# A nanobody against a plant S-phase kinase-associated protein

The target, an S-phase kinase-associated protein from asterids, or possibly one domain of it: MSSSKTIVLRSSDGETFVVDEVVAVESQTIKHMIEDGCADTSIPLPNVTSKILSKVIEYCKKHVETPNSDERSLKRILNPLILTL

The starting binder, a 119-residue nanobody: QVQLVESGGGLVQPGGSLRLSCAASGSISRFNYVGWYRQAPGEQRESVASMLRKGSAVYADSVKGRFTISRDNAKNTVALQMNSLKPEDTAVYYCHASLGLRGEVYDYWGQGTQVTVSS

Co-folded model of the target and the binder:
Amino acid sequence: MSSSKTIVLRSSDGETFVVDEVVAVESQTIKHMIEDGCADTSIPLPNVTSKILSKVIEYCKKHVETPNSDERSLKRILNPLILTL
Amino acid sequence: QVQLVESGGGLVQPGGSLRLSCAASGSISRFNYVGWYRQAPGEQRESVASMLRKGSAVYADSVKGRFTISRDNAKNTVALQMNSLKPEDTAVYYCHASLGLRGEVYDYWGQGTQVTVSS
């Protein structure tokens, strides 16, 4: 049985972002938090503002849809921020 | 409907300590996390610390090493031990509980307790 699963991410300033789990796990930090037992959950990200989180989600969505897109340049900007999650 | 009530705020000197407590009217073990936000006047609300369902904690970098979040499931309380307080920690502290279910978010907020760090 397969079902679409969504994850709720909450930024440091309190905004919520609903994303598919497939998109969320493009971030290694979020993936590790899901693995720590927060699946089917709301996940607090105390060190990422909503401004930054929206860009991370946009990057992750593009990577899932088109893995060979311009991920390299966006990754250089976002990887330090993702690692601080 | 769950209600959250904070206590333990007050005035303290820099370097001092305070312990905040958040009492829930229902079971806190149902939430994905229960934790603390803070907001200073004119500033954006910010996450401070959260206790996840399985008992792990996450902290804002600005408080890591100084603040400790803990949970007492029998009393339905979450506490924030705040040590080495700085003037920058001055804010209203809000207890927050969140439950995310299949894209819906259920949020519960307390009314807040004032923490003032000043000589």

## The site

The site took in the target's strand residues Val8, Arg10, Gly14 and Thr16, the turn at Ser12 and Asp13, helical Met33 and Asp36, and a long loop including Asp40, Thr41, Ser42, Pro44, Pro46 and Asn47. The nanobody met it with its framework and all three complementarity-determining regions (CDRs). Residues are numbered sequentially along each chain, without an antibody numbering scheme.

Every structure here, and every gain, loss or lack of change in binding, was computed rather than measured. Each design was built from and compared with the parent sequence, the best one found up to that point.

## The CDRs along the target's strands and long loop

The first design, Gly100Tyr/Val105Asp, altered CDR3, where Gly100 had grazed the target's Asp40 and Thr41, and Val105 had rested against its Val8. Computed binding went down sharply, and the model could not place the binder reliably. Tyrosine may have been too bulky, or aspartate a poor partner for a nonpolar valine; the two effects could not be separated.

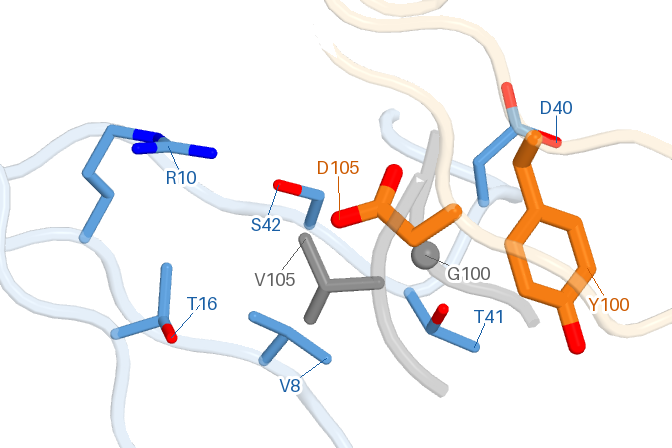
Gly100Tyr/Val105Asp near the target's Val8, Arg10, Thr16 and Asp40 to Ser42, with old side chains gray, new ones orange and target residues blue. Here and below, any dashes link polar atoms that lie close in one sampled model; some don't hold up in repeat predictions, and the text doesn't count them.

Asn32Tyr/Ser50Val/Asp107Trp changed a residue in each CDR. Asn32 had touched the target's Ser42, Ser50 had touched Pro44, and Asp107 had formed a salt bridge with Arg10. Again computed binding went far down, with no dependable arrangement of the complex. Tryptophan cannot form a salt bridge, which offered one explanation, though either other substitution could have contributed.

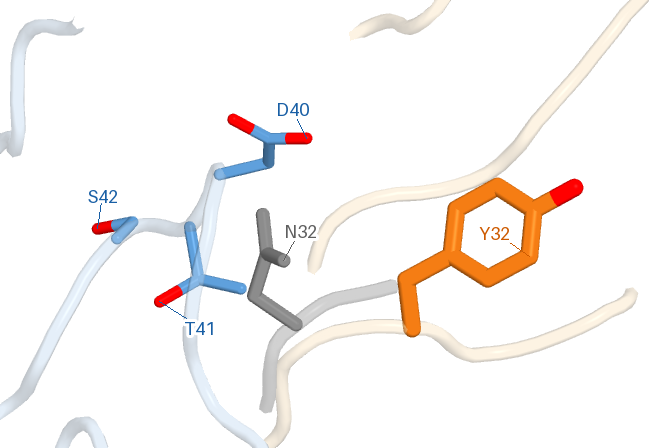
Asn32Tyr, laid onto the parent's pose, beside the target's Asp40, Thr41 and Ser42.

Val58Leu lengthened a CDR2 side chain that had leaned on the target's Pro46. Computed binding went up. Leu58 reached both Pro44 and Pro46, and the binder's Asn32 gained a hydrogen bond to Thr41. Proline rings offer nonpolar surface, and the extra carbon probably let leucine cover more of it. This design became the parent sequence.

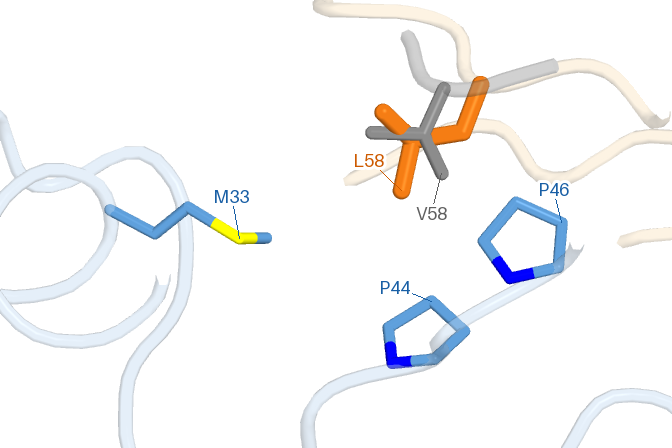
Val58Leu with the target's Met33, Pro44 and Pro46.

Next came Tyr33Gln/Tyr59Phe/Gly100Leu. Tyr33 had hydrogen-bonded to the target's Arg10 and touched Ser42 and Pro44, Tyr59 had made a backbone hydrogen bond to Asn47, and Gly100 had skimmed Thr41. Computed binding went up, and all three substitutions were carried forward.

Gln33 hydrogen-bonded to Thr41 and Ser42, including the latter's backbone, while still touching Pro44. Leu100 settled against Val8, Asp40 and Thr41, whereas Phe59 only brushed Pro46 and Asn47. The binder's Asn32 traded its bond with Thr41 for one to the Asp40 backbone. An amide suits a hydroxyl-rich loop, and leucine supplies packing that glycine cannot, but no single substitution could be credited.

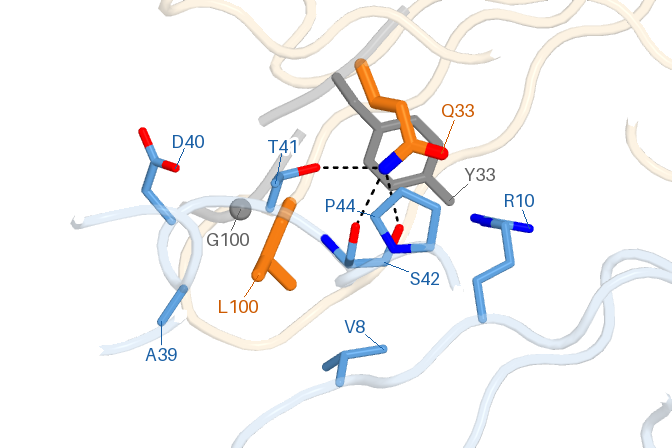
Tyr33Gln and Gly100Leu among the target's Val8, Arg10, Ala39 to Ser42 and Pro44.

## Around the target's Arg10 and Val8

In Arg53Met/Asp107Glu, the outgoing Arg53 had made slight contact with the target's Asp40, and Asp107 had paired with Arg10. Computed binding went down steeply, and no trustworthy complex emerged. Glutamate keeps the negative charge but is a carbon longer, so the geometry may have suffered; removing a positive charge near Asp40 could also have mattered.

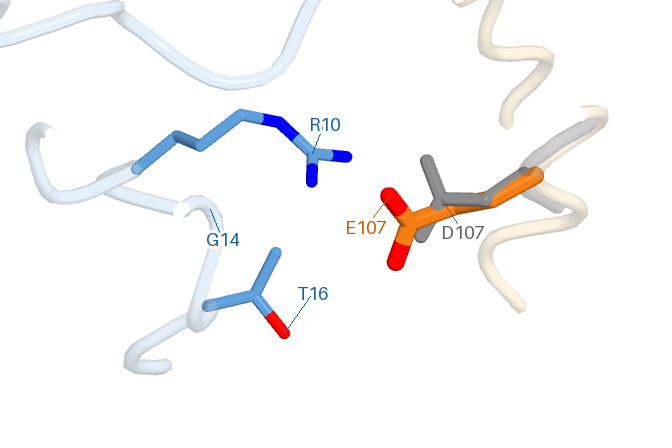
Asp107Glu, laid onto the parent's pose, with the target's Arg10, Gly14 and Thr16.

Arg53Pro/His96Asn/Asp107Glu revisited those two positions and also replaced His96, which had lightly touched the target's Arg10. The result was a large drop in computed binding. Yet Glu107 kept the salt bridge, Asn96 hydrogen-bonded to Arg10, and Pro53 lay against Thr41. Meanwhile the binder's Asn32 lost its hold on Asp40, and Gln33 its bond to Thr41. Proline may have distorted CDR2 and disturbed neighboring CDR1. Keeping the salt bridge was evidently not enough.

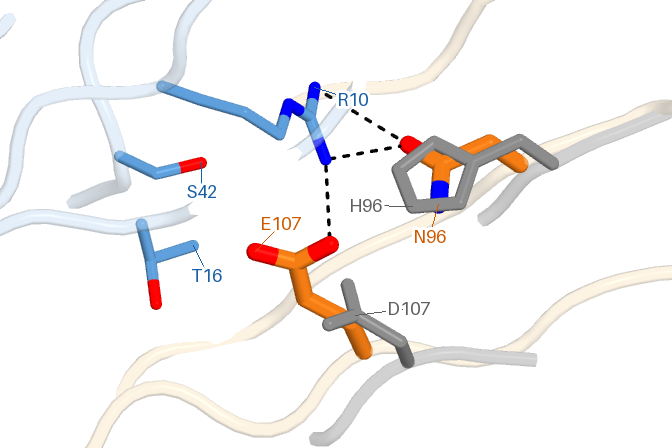
His96Asn and Asp107Glu near the target's Arg10, Thr16 and Ser42.

Leu100Trp replaced just the leucine lying against the target's Val8, Asp40 and Thr41. Computed binding went down heavily, leaving the binder's position unresolved. The rigid double ring was probably too large for the space between strand and loop.

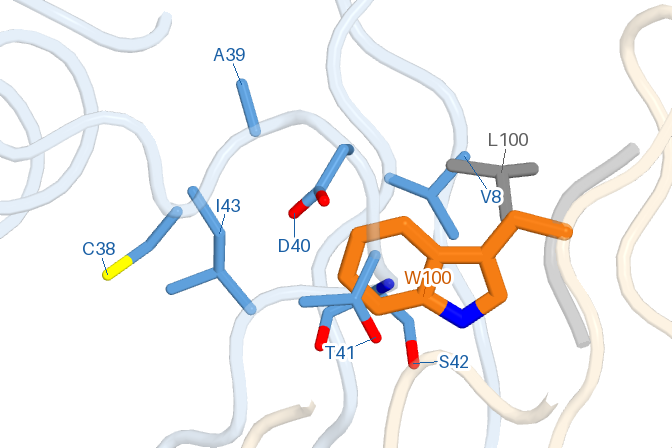
Leu100Trp, laid onto the parent's pose, beside the target's Val8 and Cys38 to Ile43.

Leu100Met exchanged the same leucine, with the same three neighbors, for an unbranched side chain. Computed binding held about level. Met100 kept those contacts, although the binder's Asn32 no longer packed against Asp40. A flexible, nonpolar residue of similar size seemed to fit comparably, and the parent kept leucine.

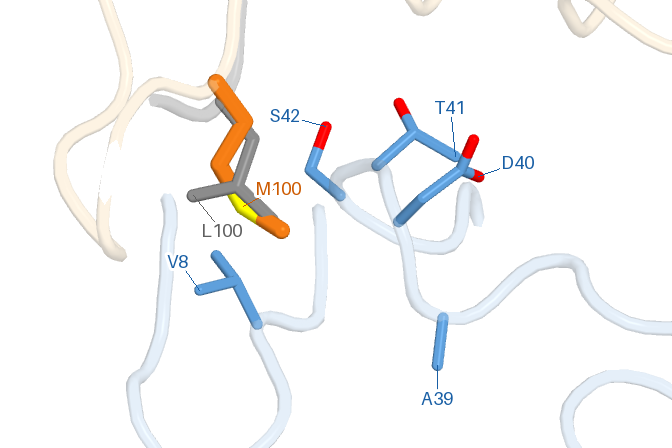
Leu100Met with the target's Val8 and Ala39 to Ser42.

## Around the target's helix and Asp40

Lys54Gln/Val105Leu changed a lysine that had hydrogen-bonded to the backbone of the target's Asp36 and Gly37, and a valine loosely touching Val8, Arg10 and Thr16. Computed binding went down by a wide margin. Gln54 merely skimmed Gly37 and Cys38, and Leu105 rested on Thr16. The binder also lost contacts from Asn32 to Asp40, Gln33 to Thr41 and Leu58 to Met33. Lysine's long, charged side chain may have suited the backbone carbonyls at the helix end, though Val105Leu could share the blame.

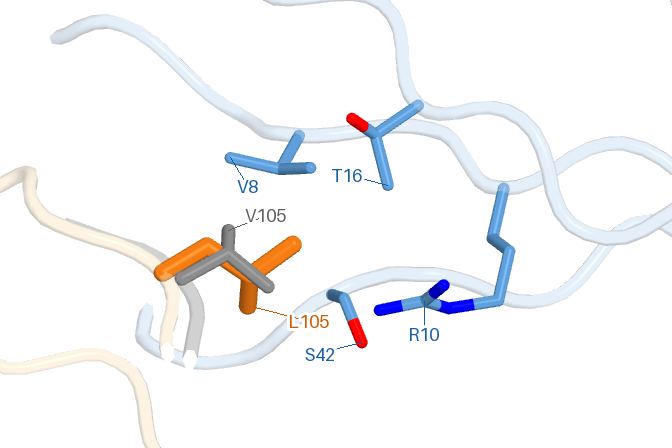
Val105Leu near the target's Val8, Arg10, Thr16 and Ser42.

Lys54Leu/Leu58Met replaced that backbone-bonding lysine together with Leu58, which in this parent touched the target's Met33 and Pro46. Here too computed binding went far down. Met58 covered Met33 and both prolines, and the binder's Arg53 gained a salt bridge to Asp40, but Leu54 scarcely reached Gly37 and Asn32 let go of Asp40. Both Lys54 replacements had lost its hydrogen bonds, suggesting that these mattered in this parent, although neither was tested alone.

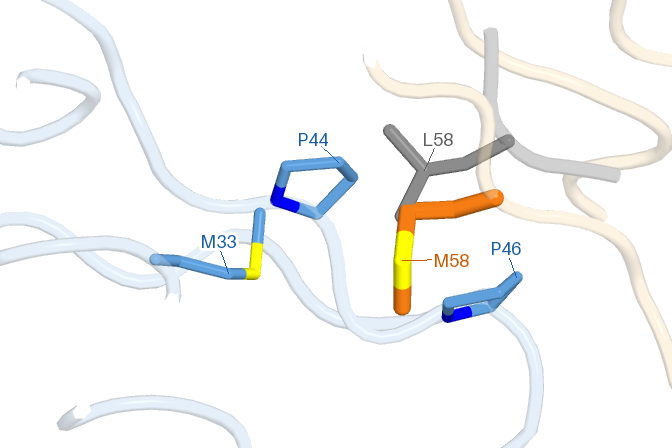
Leu58Met against the target's Met33, Pro44 and Pro46.

In Asn32Ser/Ala57Thr, Asn32 had bonded to the target's Asp40 backbone and touched Asp40 and Thr41, while Ala57 had no lasting target contact. Computed binding went up, making this the parent sequence. Ser32 touched and hydrogen-bonded to Thr41, and the binder's Arg53 formed a salt bridge with Asp40, though Gln33 lost contact with Pro44. The smaller serine may have left Asp40 more accessible to arginine. Thr57 stayed off the target, but an indirect contribution could not be excluded.

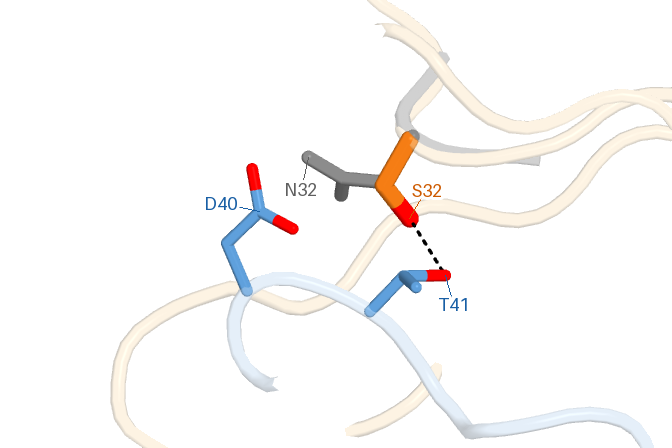
Asn32Ser beside the target's Asp40 and Thr41.

## CDR3 and CDR2 at Arg10 and the proline patch

Asp107Phe changed only the binder's salt-bridge partner for the target's Arg10. Computed binding went down drastically, and the model found no reliable placement. This isolated the importance of position 107, where an aromatic ring apparently could not substitute for a short, charged side chain.

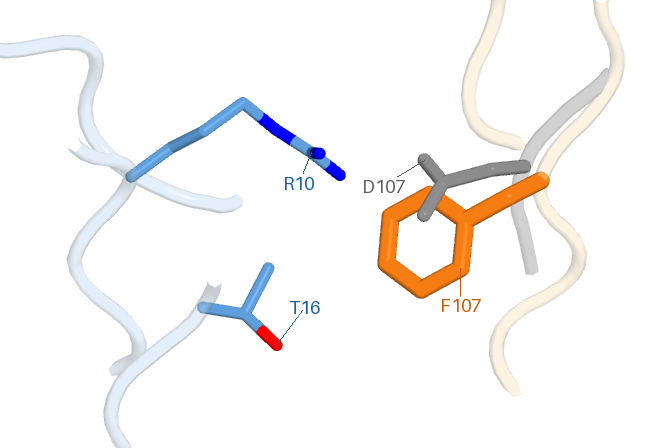
Asp107Phe, laid onto the parent's pose, near the target's Arg10 and Thr16.

Phe59Pro/Asp107Asn replaced the same bridging aspartate and a phenylalanine that had brushed the target's Pro46 and Asn47. A steep fall in computed binding followed, again without a credible complex. Asparagine has nearly aspartate's shape but no charge, so the result was consistent with a need for the ion pair. Proline might also have strained the binder's backbone.

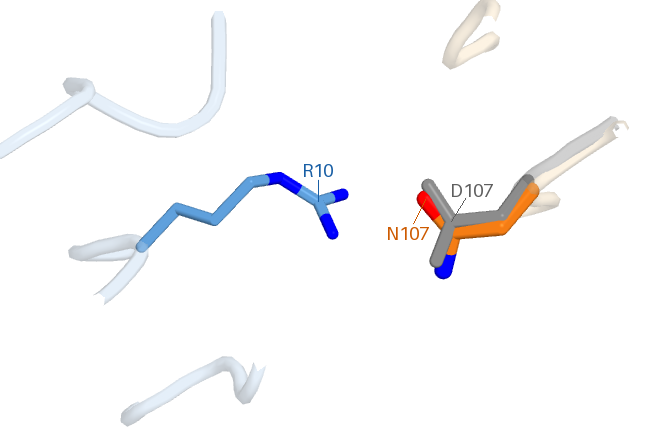
Asp107Asn, laid onto the parent's pose, with the target's Arg10.

Ser50His/Leu52Phe introduced two rings into CDR2, where Ser50 had grazed the target's Pro44 and Leu52 had touched Cys38, Thr41 and Pro44. Computed binding went down, though less severely. His50 packed against Pro44, and Phe52 against Met33, Thr41 and Pro44. The binder's Gln33 regained Pro44 but lost a hydrogen bond to Ser42, Ser98 lost one to Arg10, and Tyr37 left Gly14. The added bulk may have shifted the binder at the expense of polar contacts.

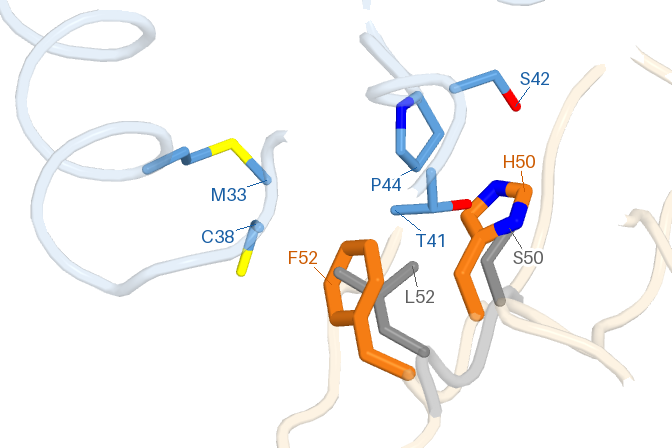
Ser50His/Leu52Phe among the target's Met33, Cys38, Thr41, Ser42 and Pro44.

Leu99Arg altered a CDR3 residue with no persistent target contact. Computed binding was essentially unchanged. Arg99 made no lasting contact either, so the position probably lay clear of the interface, where a charge could be tolerated. The substitution was not kept.

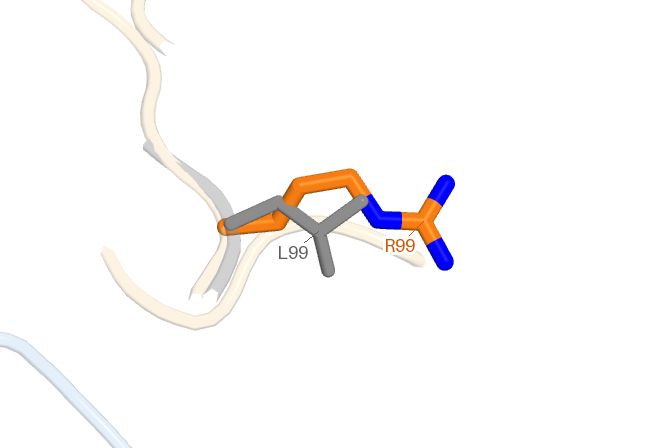
Leu99Arg, with no target residue close enough to be drawn.

Ser50Asp/Leu100Phe replaced the serine skimming the target's Pro44 and the leucine now resting on Asp40 and Thr41. Computed binding went down substantially. Asp50 touched Pro44, and Phe100 touched Val8, Asp40 and Thr41. However, the binder's Gln33 lost hydrogen bonds to Thr41 and the Ser42 backbone, and Arg45 lost one to the Asp13 backbone. Either a charge against proline or a ring crowding the loop could have been responsible.

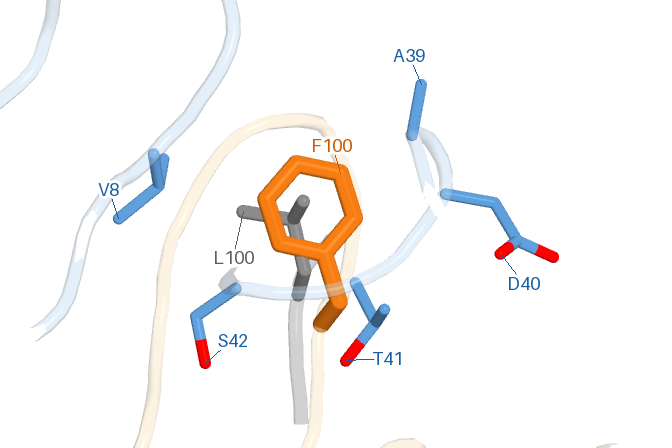
Leu100Phe with the target's Val8 and Ala39 to Ser42.

## The whole interface

The best design carried Asn32Ser/Tyr33Gln/Ala57Thr/Val58Leu/Tyr59Phe/Gly100Leu. Its computed binding was far above that of the starting nanobody, although the predicted interface was only moderately confident.

Its sequence: QVQLVESGGGLVQPGGSLRLSCAASGSISRFSQVGWYRQAPGEQRESVASMLRKGSTLFADSVKGRFTISRDNAKNTVALQMNSLKPEDTAVYYCHASLLLRGEVYDYWGQGTQVTVSS

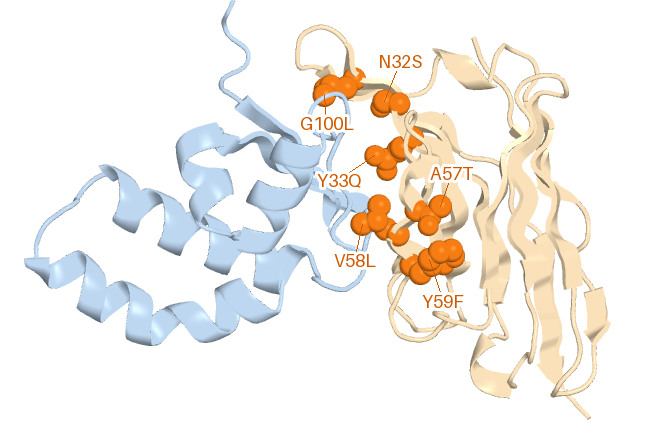
The final complex, with the target pale blue, the binder pale orange and side chains that differ from the start as orange spheres.

The predictions favored aspartate at binder position 107, facing the target's Arg10, with Ser98 hydrogen-bonding to the same arginine. Every design replacing Asp107 fared far worse, even with glutamate, although only phenylalanine was tested alone. Along the target's Asp40 to Ser42, they favored polar partners: Ser32 and Gln33 for hydrogen bonds, and Arg53 for a salt bridge.

For packing, they favored medium-sized nonpolar side chains: Leu58 over the target's Met33, Pro44 and Pro46, Leu52 near Cys38 and Pro44, and leucine or methionine at position 100 against Asp40 and Thr41. The framework's Tyr37, Gln44, Arg45, Ser47 and Asp61 met the target's Ser12 to Gly14, Pro46 and Asn47, but were never varied.

The predictions argued against aromatic rings at position 100, most directly tryptophan. On weaker evidence from combined substitutions, they also favored keeping Ser50 small, retaining Val105 beside the target's Val8 and Thr16, and leaving Lys54 alone, although it showed no steady contact in the final model. Above all, they discouraged added bulk or new contacts that came at the cost of the Arg10 salt bridge or the hydrogen bonds to the target's long loop.